The target is an HPt domain-containing protein from Bacteroidota.

Target sequence: MSDQGPDLSQLERLCRGDRNKMAAFIDQYLSDSPALFRMLEAACDSGDARALANAAHDLRPHVHFMGAKVLLDLLVTIDRDARQDPPVVRADLVKALLPMVSPLDKALRAVIHFDPGP

Starting nanobody, numbered sequentially along the chain: QVQLQESGGGLVQAGGSLRLSCAASGSTSSIIGMGWYRQAPGKEREFVAGISWLDRTTYADSVKGRFTISRDNAKNTVYLQMNSLKPEDTAVYYCAVRLGFSGLGGEKLFGTEDYWGQGTQVTVSS

Structure prediction before any mutation:
């Protein structure tokens, strides 16, 4: 299965093709997202379904515009299940999504910079 | 899967200019960045300049203000305009392209791979 990096078509539409604005949004995601994912993990670890739902919900637009569809789908499911009656904390899905964060960050950096390689 | 063809090298006197070109062919739709490296005799290969998919440029300190990287609209050809050349710029210049691809098994991972040209000689005489 081939992929050409993150799907930035939604970000491009938001920015109306302005590449400087796209790069600024990516910079902001890379700056802000570590704390947001830590909040998601902490809510999961504490078993606090309301906090987990809120953390997943808050992450969704960030991940949507960075074009990480698999990650977005996981967040949607986590959010939905944590709001059920009785609530379900999908620790399995949180643990599955966290390893995807660093590779996404690396791909996004490669889109905005051509850094020195070996 | 990507072939690189460099051109534009040669012999030039100090203070002169050269323009290097590197054309990529093959599976070029995955190119997310292009750049130039150089290697002088007895020295390690060093980064010179790069341009990203979103057109951000990066330059080594030793060439800032003298060299300009650019690329064509199709994003398959990268150029290096080298002005105010010094004998210290003498080196083999290598084009590099970066391809982006993903390989997330149960969880997909975004990765990159770099491809290198064979190099073109630039010699700056005093």
């Amino acid at each position: 299965m081939s992929d050409q990096g993150p799907d930035l078509s939604q970000l491009e539409r938001l920015c109306r093709g302005d590449r400087n604005k796209m790069a600024a949004f990516i910079d902001q995601y890379l700056s802000d997202s570590p704390a947001l994912f830590r909040m998601l993990e902490a809510a999961c670890d504490s078993g606090d379904a309301r906090a987990l739902a809120n953390a997943a919900h808050d992450l969704r637009p960030h991940v949507h515009f960075m074009g990480a569809k698999v990650l977005l789908d996981l967040l949607v499911t986590i959010d939905r299940d944590a709001r059920q009656d009785p609530p379900v904390v999908r620790a399995d899905l949180v643990k599955a999504l966290l390893p995807m964060v660093s590779p996404l960050d690396k791909a996004l950096r490669a889109v905005i910079h051509f850094d020195p390689g070996p | 899967q990507v072939q690189l063809q460099e051109s534009g090298g040669g012999l030039v006197q100090a203070g002169g200019s050269l323009r290097l070109s590197c054309a990529a062919s093959g599976s070029t739709s995955s190119i997310i960045g292009m750049g130039w490296y150089r290697q002088a005799p007895g020295k390690e290969r060093e980064f010179v300049a790069g341009i990203s998919w979103l057109d951000r440029t990066t330059y080594a300190d030793s060439v800032k203000g003298r060299f300009t990287i650019s690329r064509d609209n199709a994003k398959n050809t990268v150029y290096l305009q080298m002005n105010s050349l010094k004998p210290e710029d003498t080196a083999v210049y290598y084009c590099a392209v970066r391809l982006g691809f993903s390989g997330l098994g149960g969880e997909k991972l975004f990765g990159t791979e770099d491809y290198w040209g064979q190099g073109t000689q630039v010699t700056v005489s005093s």

All structures and effects described here come from computational prediction of the binding interface, and none has been measured.

Round 1 applies G50P/L54S/F110L to the starting design, the first parent. The variant's predicted grip on the target is far looser than before, and no reliable binding geometry emerges. In the parent, Leu54 of CDR2 packs against the target's Arg19, Met22, Ala23 and Val111, while Phe110 of CDR3 lies against its Gly5, Pro6, Leu104 and Ala107. Gly50 only grazes the target's Phe114. Shrinking two hydrophobic side chains and stiffening the backbone could each do harm, and this round cannot separate them.

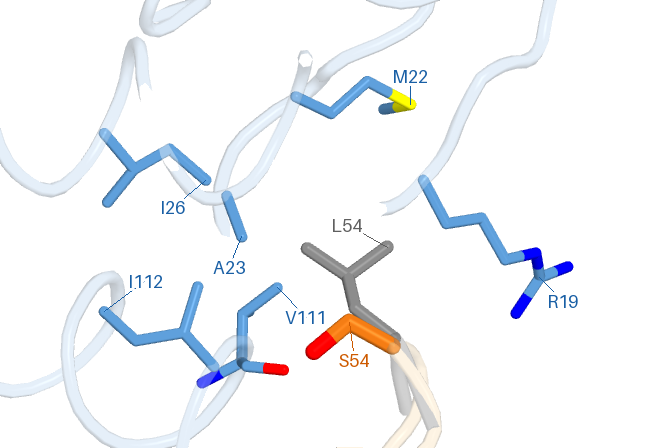
L54S, overlaid on the parent's pose near the target's Arg19, Met22, Ala23 and Val111, with the old side chain gray, the new one orange and target residues blue. Only one of the repeated predictions is pictured each time, with dashes for its possible hydrogen bonds; the text follows the consensus of the predictions, so the two can differ.

Round 2 tests M34W in CDR1. Modelled in complex with the target, the variant seems about as strong a binder as the parent, which is retained. Tryptophan, like methionine, only brushes the target's Phe114, so its larger surface adds little. Elsewhere, the binder's Lys75 is no longer near the like-charged target Arg19, and its Leu109 loses contact with the target's Pro103.

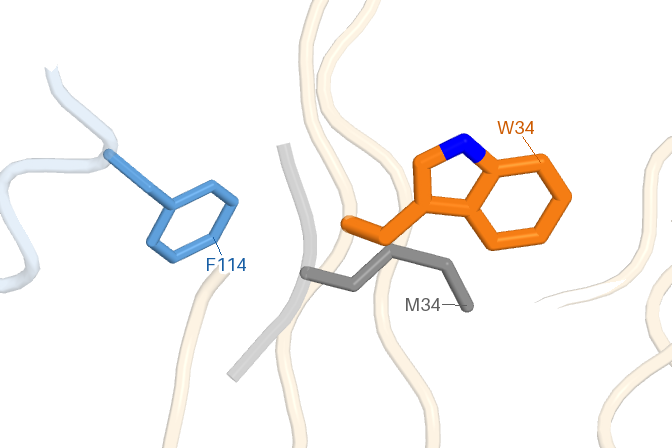
M34W beside the target's Phe114.

Round 3 tries G50P alone. Per the model, it sharply lowers affinity for the target, leaving no dependable pose. The parent's slight contact with target Phe114 hardly explains this. More likely, proline crowds the site or distorts the base of CDR2, since it restricts the backbone and cannot donate a backbone hydrogen bond. G50P alone could account for round 1, which therefore says little about its other substitutions.

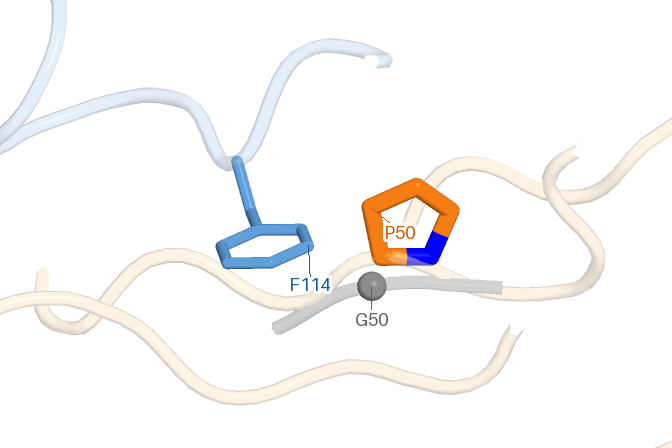
G50P, overlaid on the parent's pose beside the target's Phe114.

Round 4 combines G35L/S102N/E107L. Should these be adopted, the target is expected to be held far more weakly, and the complex cannot be placed with confidence. In the parent, Gly35 of CDR1 skims the target's Phe114. In CDR3, Ser102 rests against the target's Asp3 and shares a backbone hydrogen bond with it, while Glu107 has no persistent partner. Leucine may be too large for a glycine site, but no single substitution can be blamed here.

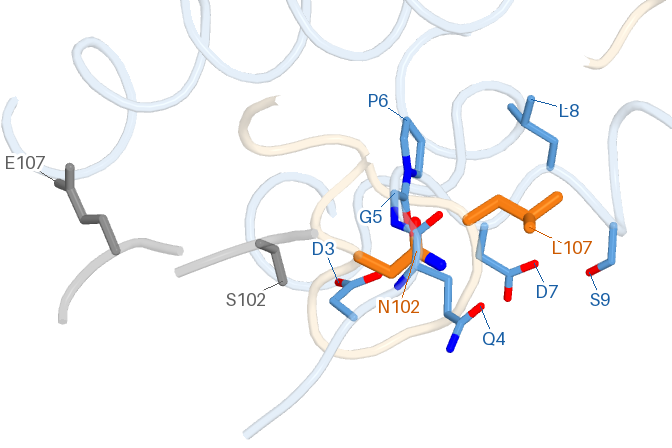
S102N and E107L, overlaid on the parent's pose near the target's Asp3 to Ser9.

Round 5 introduces R98A in CDR3. With it, the binder is predicted to grip the target worse, and its pose becomes uncertain. Arg98 packs against the target's Phe114 and hydrogen-bonds to the backbone of its Asp115. Arginine suits such a site because it offers both a long packing surface and hydrogen-bond donors at its tip. Alanine has neither, which probably explains the loss.

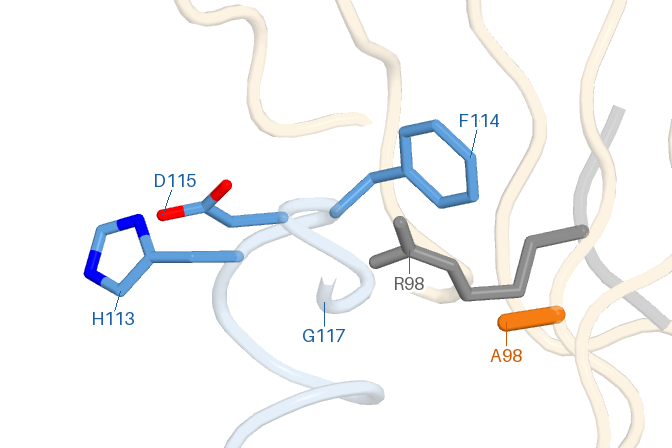
R98A near the target's His113, Phe114 and Asp115.

Round 6 brings together M34W/S52A/L104G. The variant's computed grip is tighter than before, and it becomes the parent. In CDR2, Ala52 gives up serine's hydrogen bond to the backbone of target Ile112 but still packs against Ile112 and His113. Trp34 stays at the edge of the target's Phe114, and Gly104 in CDR3 loses leucine's faint contact with the target's Met100. The binder's Lys75 again ceases to lie near target Arg19.

These contacts do not explain the gain. Since M34W alone made little difference, S52A, L104G or the combination is the likelier source. The serine hydroxyl, at least, appears dispensable.

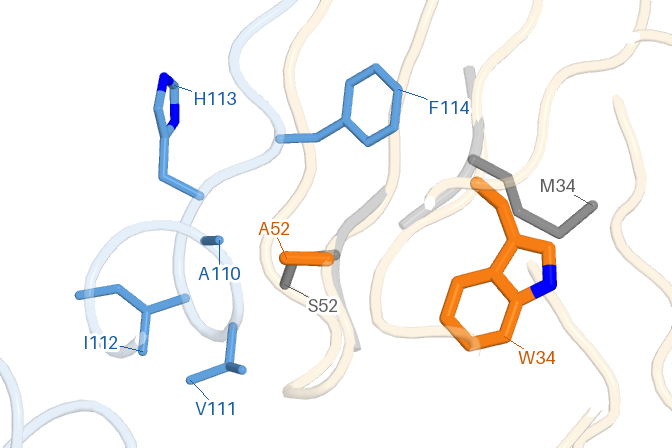
S52A and M34W beside the target's Ala110 to Phe114.

Round 7 places S30Y in CDR1. The modelled variant seems a weaker binder and is set aside. Ser30 has no lasting contact with the target, whereas tyrosine packs against its Met1. Chain ends are often mobile and may offer little reward for packing, though the contacts do not show why the design declines. An added contact need not be an improvement.

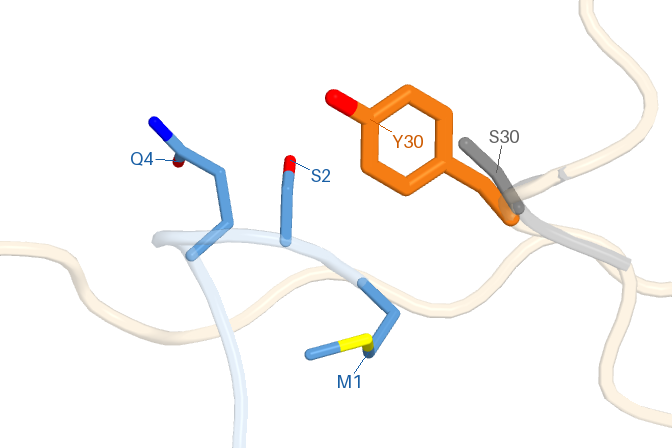
S30Y near the target's Met1, Ser2 and Gln4.

Round 8 tests L54D. According to the model, it greatly lowers affinity, and no credible pose remains. The parent's Leu54 sits against the target's Arg19, Met22 and Ala23, with its backbone hydrogen-bonded to that of target Val111. Although a nearby arginine might seem to invite an acid, the methionine and alanine offer nonpolar surface. Aspartate probably fits that surface poorly and pays heavily for shedding water.

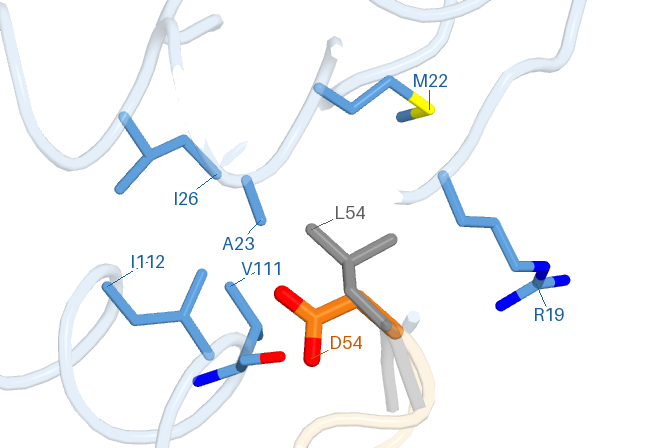
L54D, overlaid on the parent's pose among the target's Arg19, Met22, Ala23 and Val111.

Round 9 applies R56I/T58K/F101S. If these are adopted, the target is predicted to be held much more weakly, with no well-defined binding mode. Arg56 of CDR2 packs against the target's Ala23 and Ile112 and forms a salt bridge with its Asp27, a pairing that isoleucine cannot make. The other positions are peripheral: Thr58 grazes the target's His113 and Phe114, and Phe101 its Gln4. Losing the salt bridge is a plausible cause, though it is not isolated.

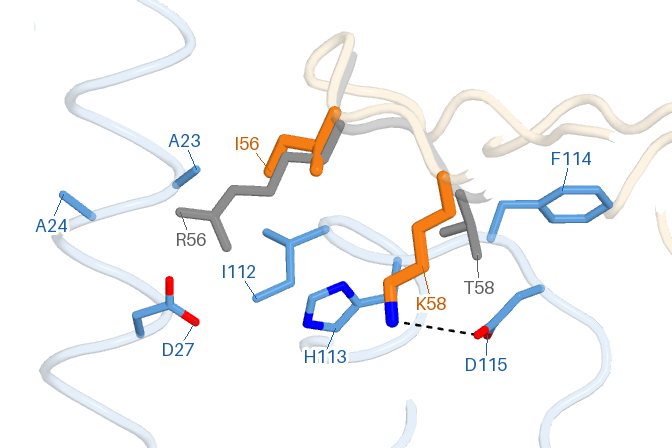
R56I and T58K near the target's Ala23, Asp27, Ile112, His113 and Phe114.

Round 10 tries L54F. With this substitution, the binder is expected to grip the target far worse, and the model finds no convincing arrangement. Phenylalanine keeps leucine's nonpolar character, but its broad, rigid ring may not fit against the target's Met22 and Ala23 while preserving the backbone bond to Val111. Taken with L54D, this suggests that the site selects for shape as well as hydrophobicity.

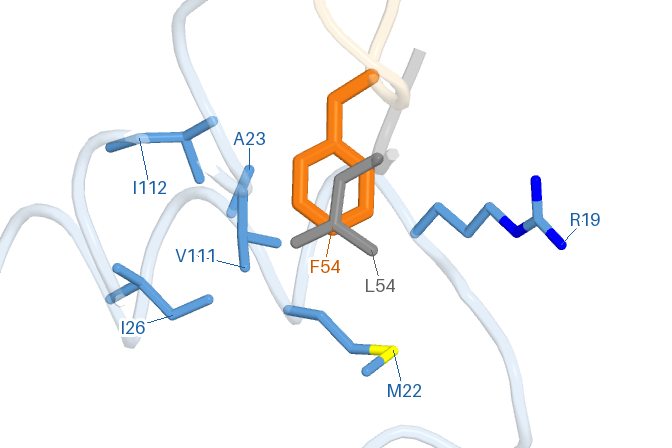
L54F among the target's Arg19, Met22, Ala23, Ile26 and Val111.

Round 11 introduces G35I. The variant's predicted grip is far looser than the parent's, and its placement is unreliable. Gly35 makes only glancing contact with the target's Phe114, so its value may lie in the space it leaves. A branched side chain could obstruct that ring or disturb the nanobody's own packing. The same reasoning would fit the leucine in round 4.

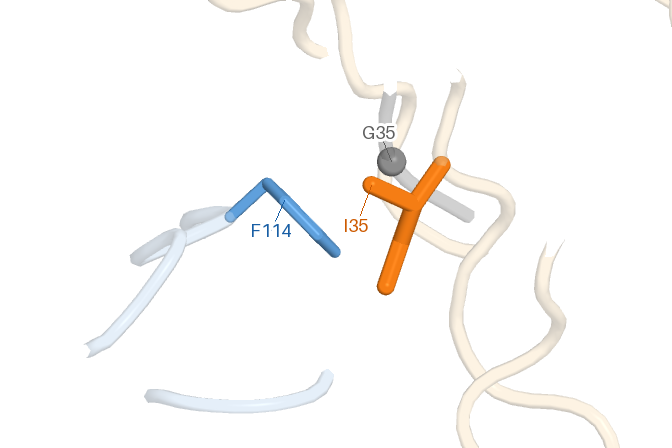
G35I beside the target's Phe114.

Round 12 tests A52I. In the modelled complex, the variant seems a much weaker binder, without a trustworthy pose. Ala52 already packs against the target's Ile112 and His113, and serine there was close enough to bond to the target's backbone. Both small residues are accommodated, so isoleucine probably demands more room than this close approach allows.

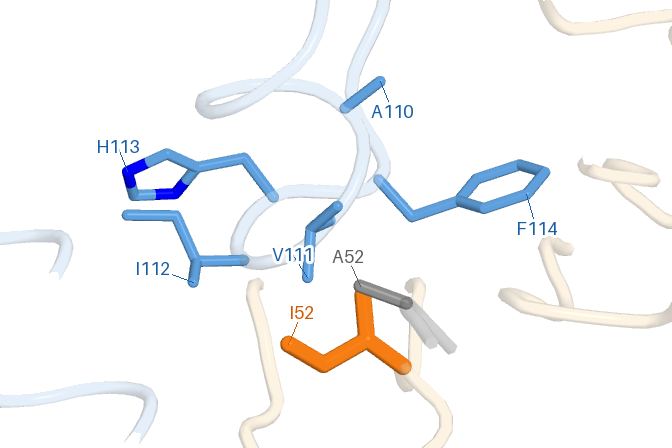
A52I beside the target's Val111, Ile112 and His113.

Round 13 combines S30R/D55N/R56Y. Per the model, they reduce affinity steeply, and the pose is again unresolved. The parent's CDR2 presents complementary charges, with Asp55 paired to the target's Arg19 and Arg56 to its Asp27. Asparagine and tyrosine can hydrogen-bond but cannot preserve these salt bridges, while arginine adds charge at position 30, which had no stable contact. The result is consistent with a need for the CDR2 charges, without establishing either one individually.

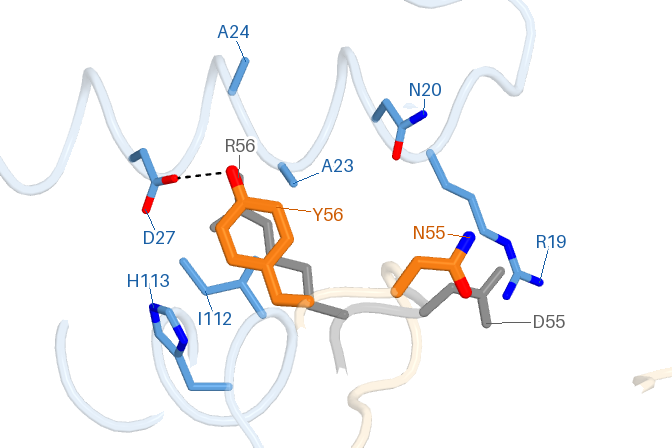
R56Y and D55N near the target's Arg19, Ala23, Asp27 and Ile112.

Round 14 places G111R in CDR3. Should it be adopted, the target is predicted to be held more tightly, so the variant becomes the parent. Neither glycine nor arginine makes a consistent target contact at this stage. Instead, the binder's Phe110 gains packing against the target's Lys106, while its Trp53 loses a backbone hydrogen bond to target Val111. The benefit may be indirect, with the replacement of a flexible glycine favoring a different loop shape.

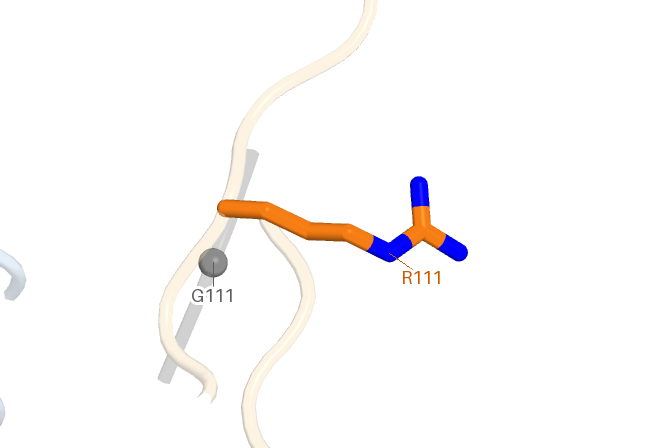
G111R, with no target residue close enough to be drawn.

Round 15 tries S102G. With it, the binder grips the target better in the prediction, and the substitution is carried forward. In the parent, Ser102 now only skims the target's Ser2 to Gly5, whereas glycine forms a backbone hydrogen bond with Asp3. The binder's Trp53 regains its backbone bond to target Val111, and its Gly105 gains one to target Leu71. Glycine's small size and conformational freedom probably let CDR3 settle closer to the target's main chain.

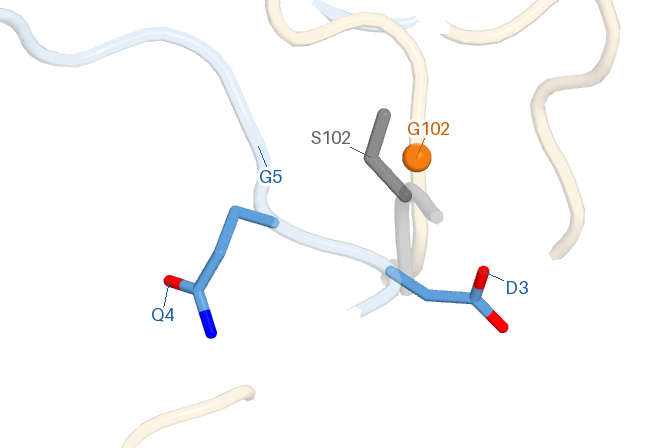
S102G beside the target's Asp3, Gln4 and Gly5.

Round 16 introduces G105W in CDR3. The variant's computed grip is looser than before, and the parent stands. Tryptophan packs against the target's Gly5 and Pro6, but the backbone hydrogen bond that Gly105 made with target Leu71 is gone. The bulky ring probably shifts the loop, trading a well-placed bond for less useful packing.

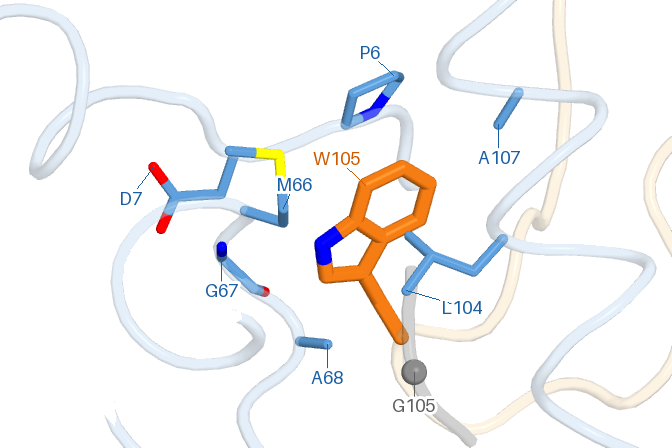
G105W near the target's Pro6, Met66, Gly67 and Ala68.

The best design is that of round 15, carrying M34W/S52A/S102G/L104G/G111R. It is predicted to bind far better than the starting nanobody, through a confidently modelled interface in which its Arg111 now forms a salt bridge with the target's Asp3.

Final sequence: QVQLQESGGGLVQAGGSLRLSCAASGSTSSIIGWGWYRQAPGKEREFVAGIAWLDRTTYADSVKGRFTISRDNAKNTVYLQMNSLKPEDTAVYYCAVRLGFGGGGGEKLFRTEDYWGQGTQVTVSS

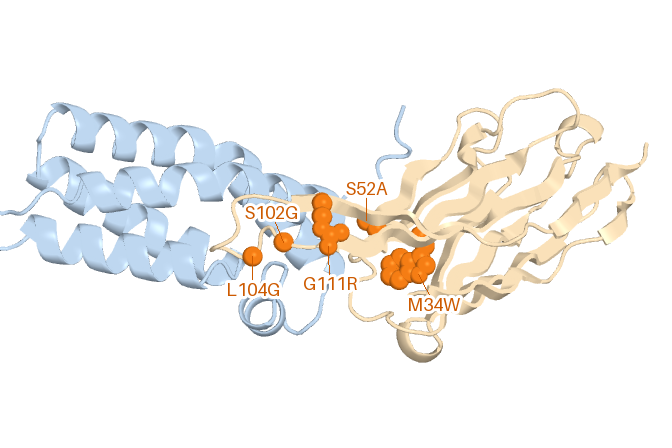
The whole final complex, with the target pale blue, the binder pale orange and side chains that differ from the start as orange spheres.

The predictions favor a binder whose CDR2 fits closely against the target's Arg19 to Asp27 helix and its Val111 to His113 segment. Position 52 wants a small side chain, and position 54 prefers leucine to an acid or an aromatic ring, with the backbones of Trp53 and Leu54 bonding to target Val111. Asp55 and Arg56 complement the target's Arg19 and Asp27 and seem worth keeping, although they were changed only in combinations. Around the target's Phe114, the models favor arginine at 98, supported by packing from the framework's Phe47, and glycine at 35 and 50.

In CDR3, they favor glycines at 102 and 105 for backbone bonds to the target's Asp3 and Leu71, and arginine at 111. Phe110, never changed alone, covers the target's Pro103, Lys106, Ala107 and Ala110. The changes to avoid are branched bulk at 35 or 52, proline at 50, truncation of Arg98, and large aromatics at 30 or 105, whose new contacts with the target's N-terminal tail come with weaker predicted binding.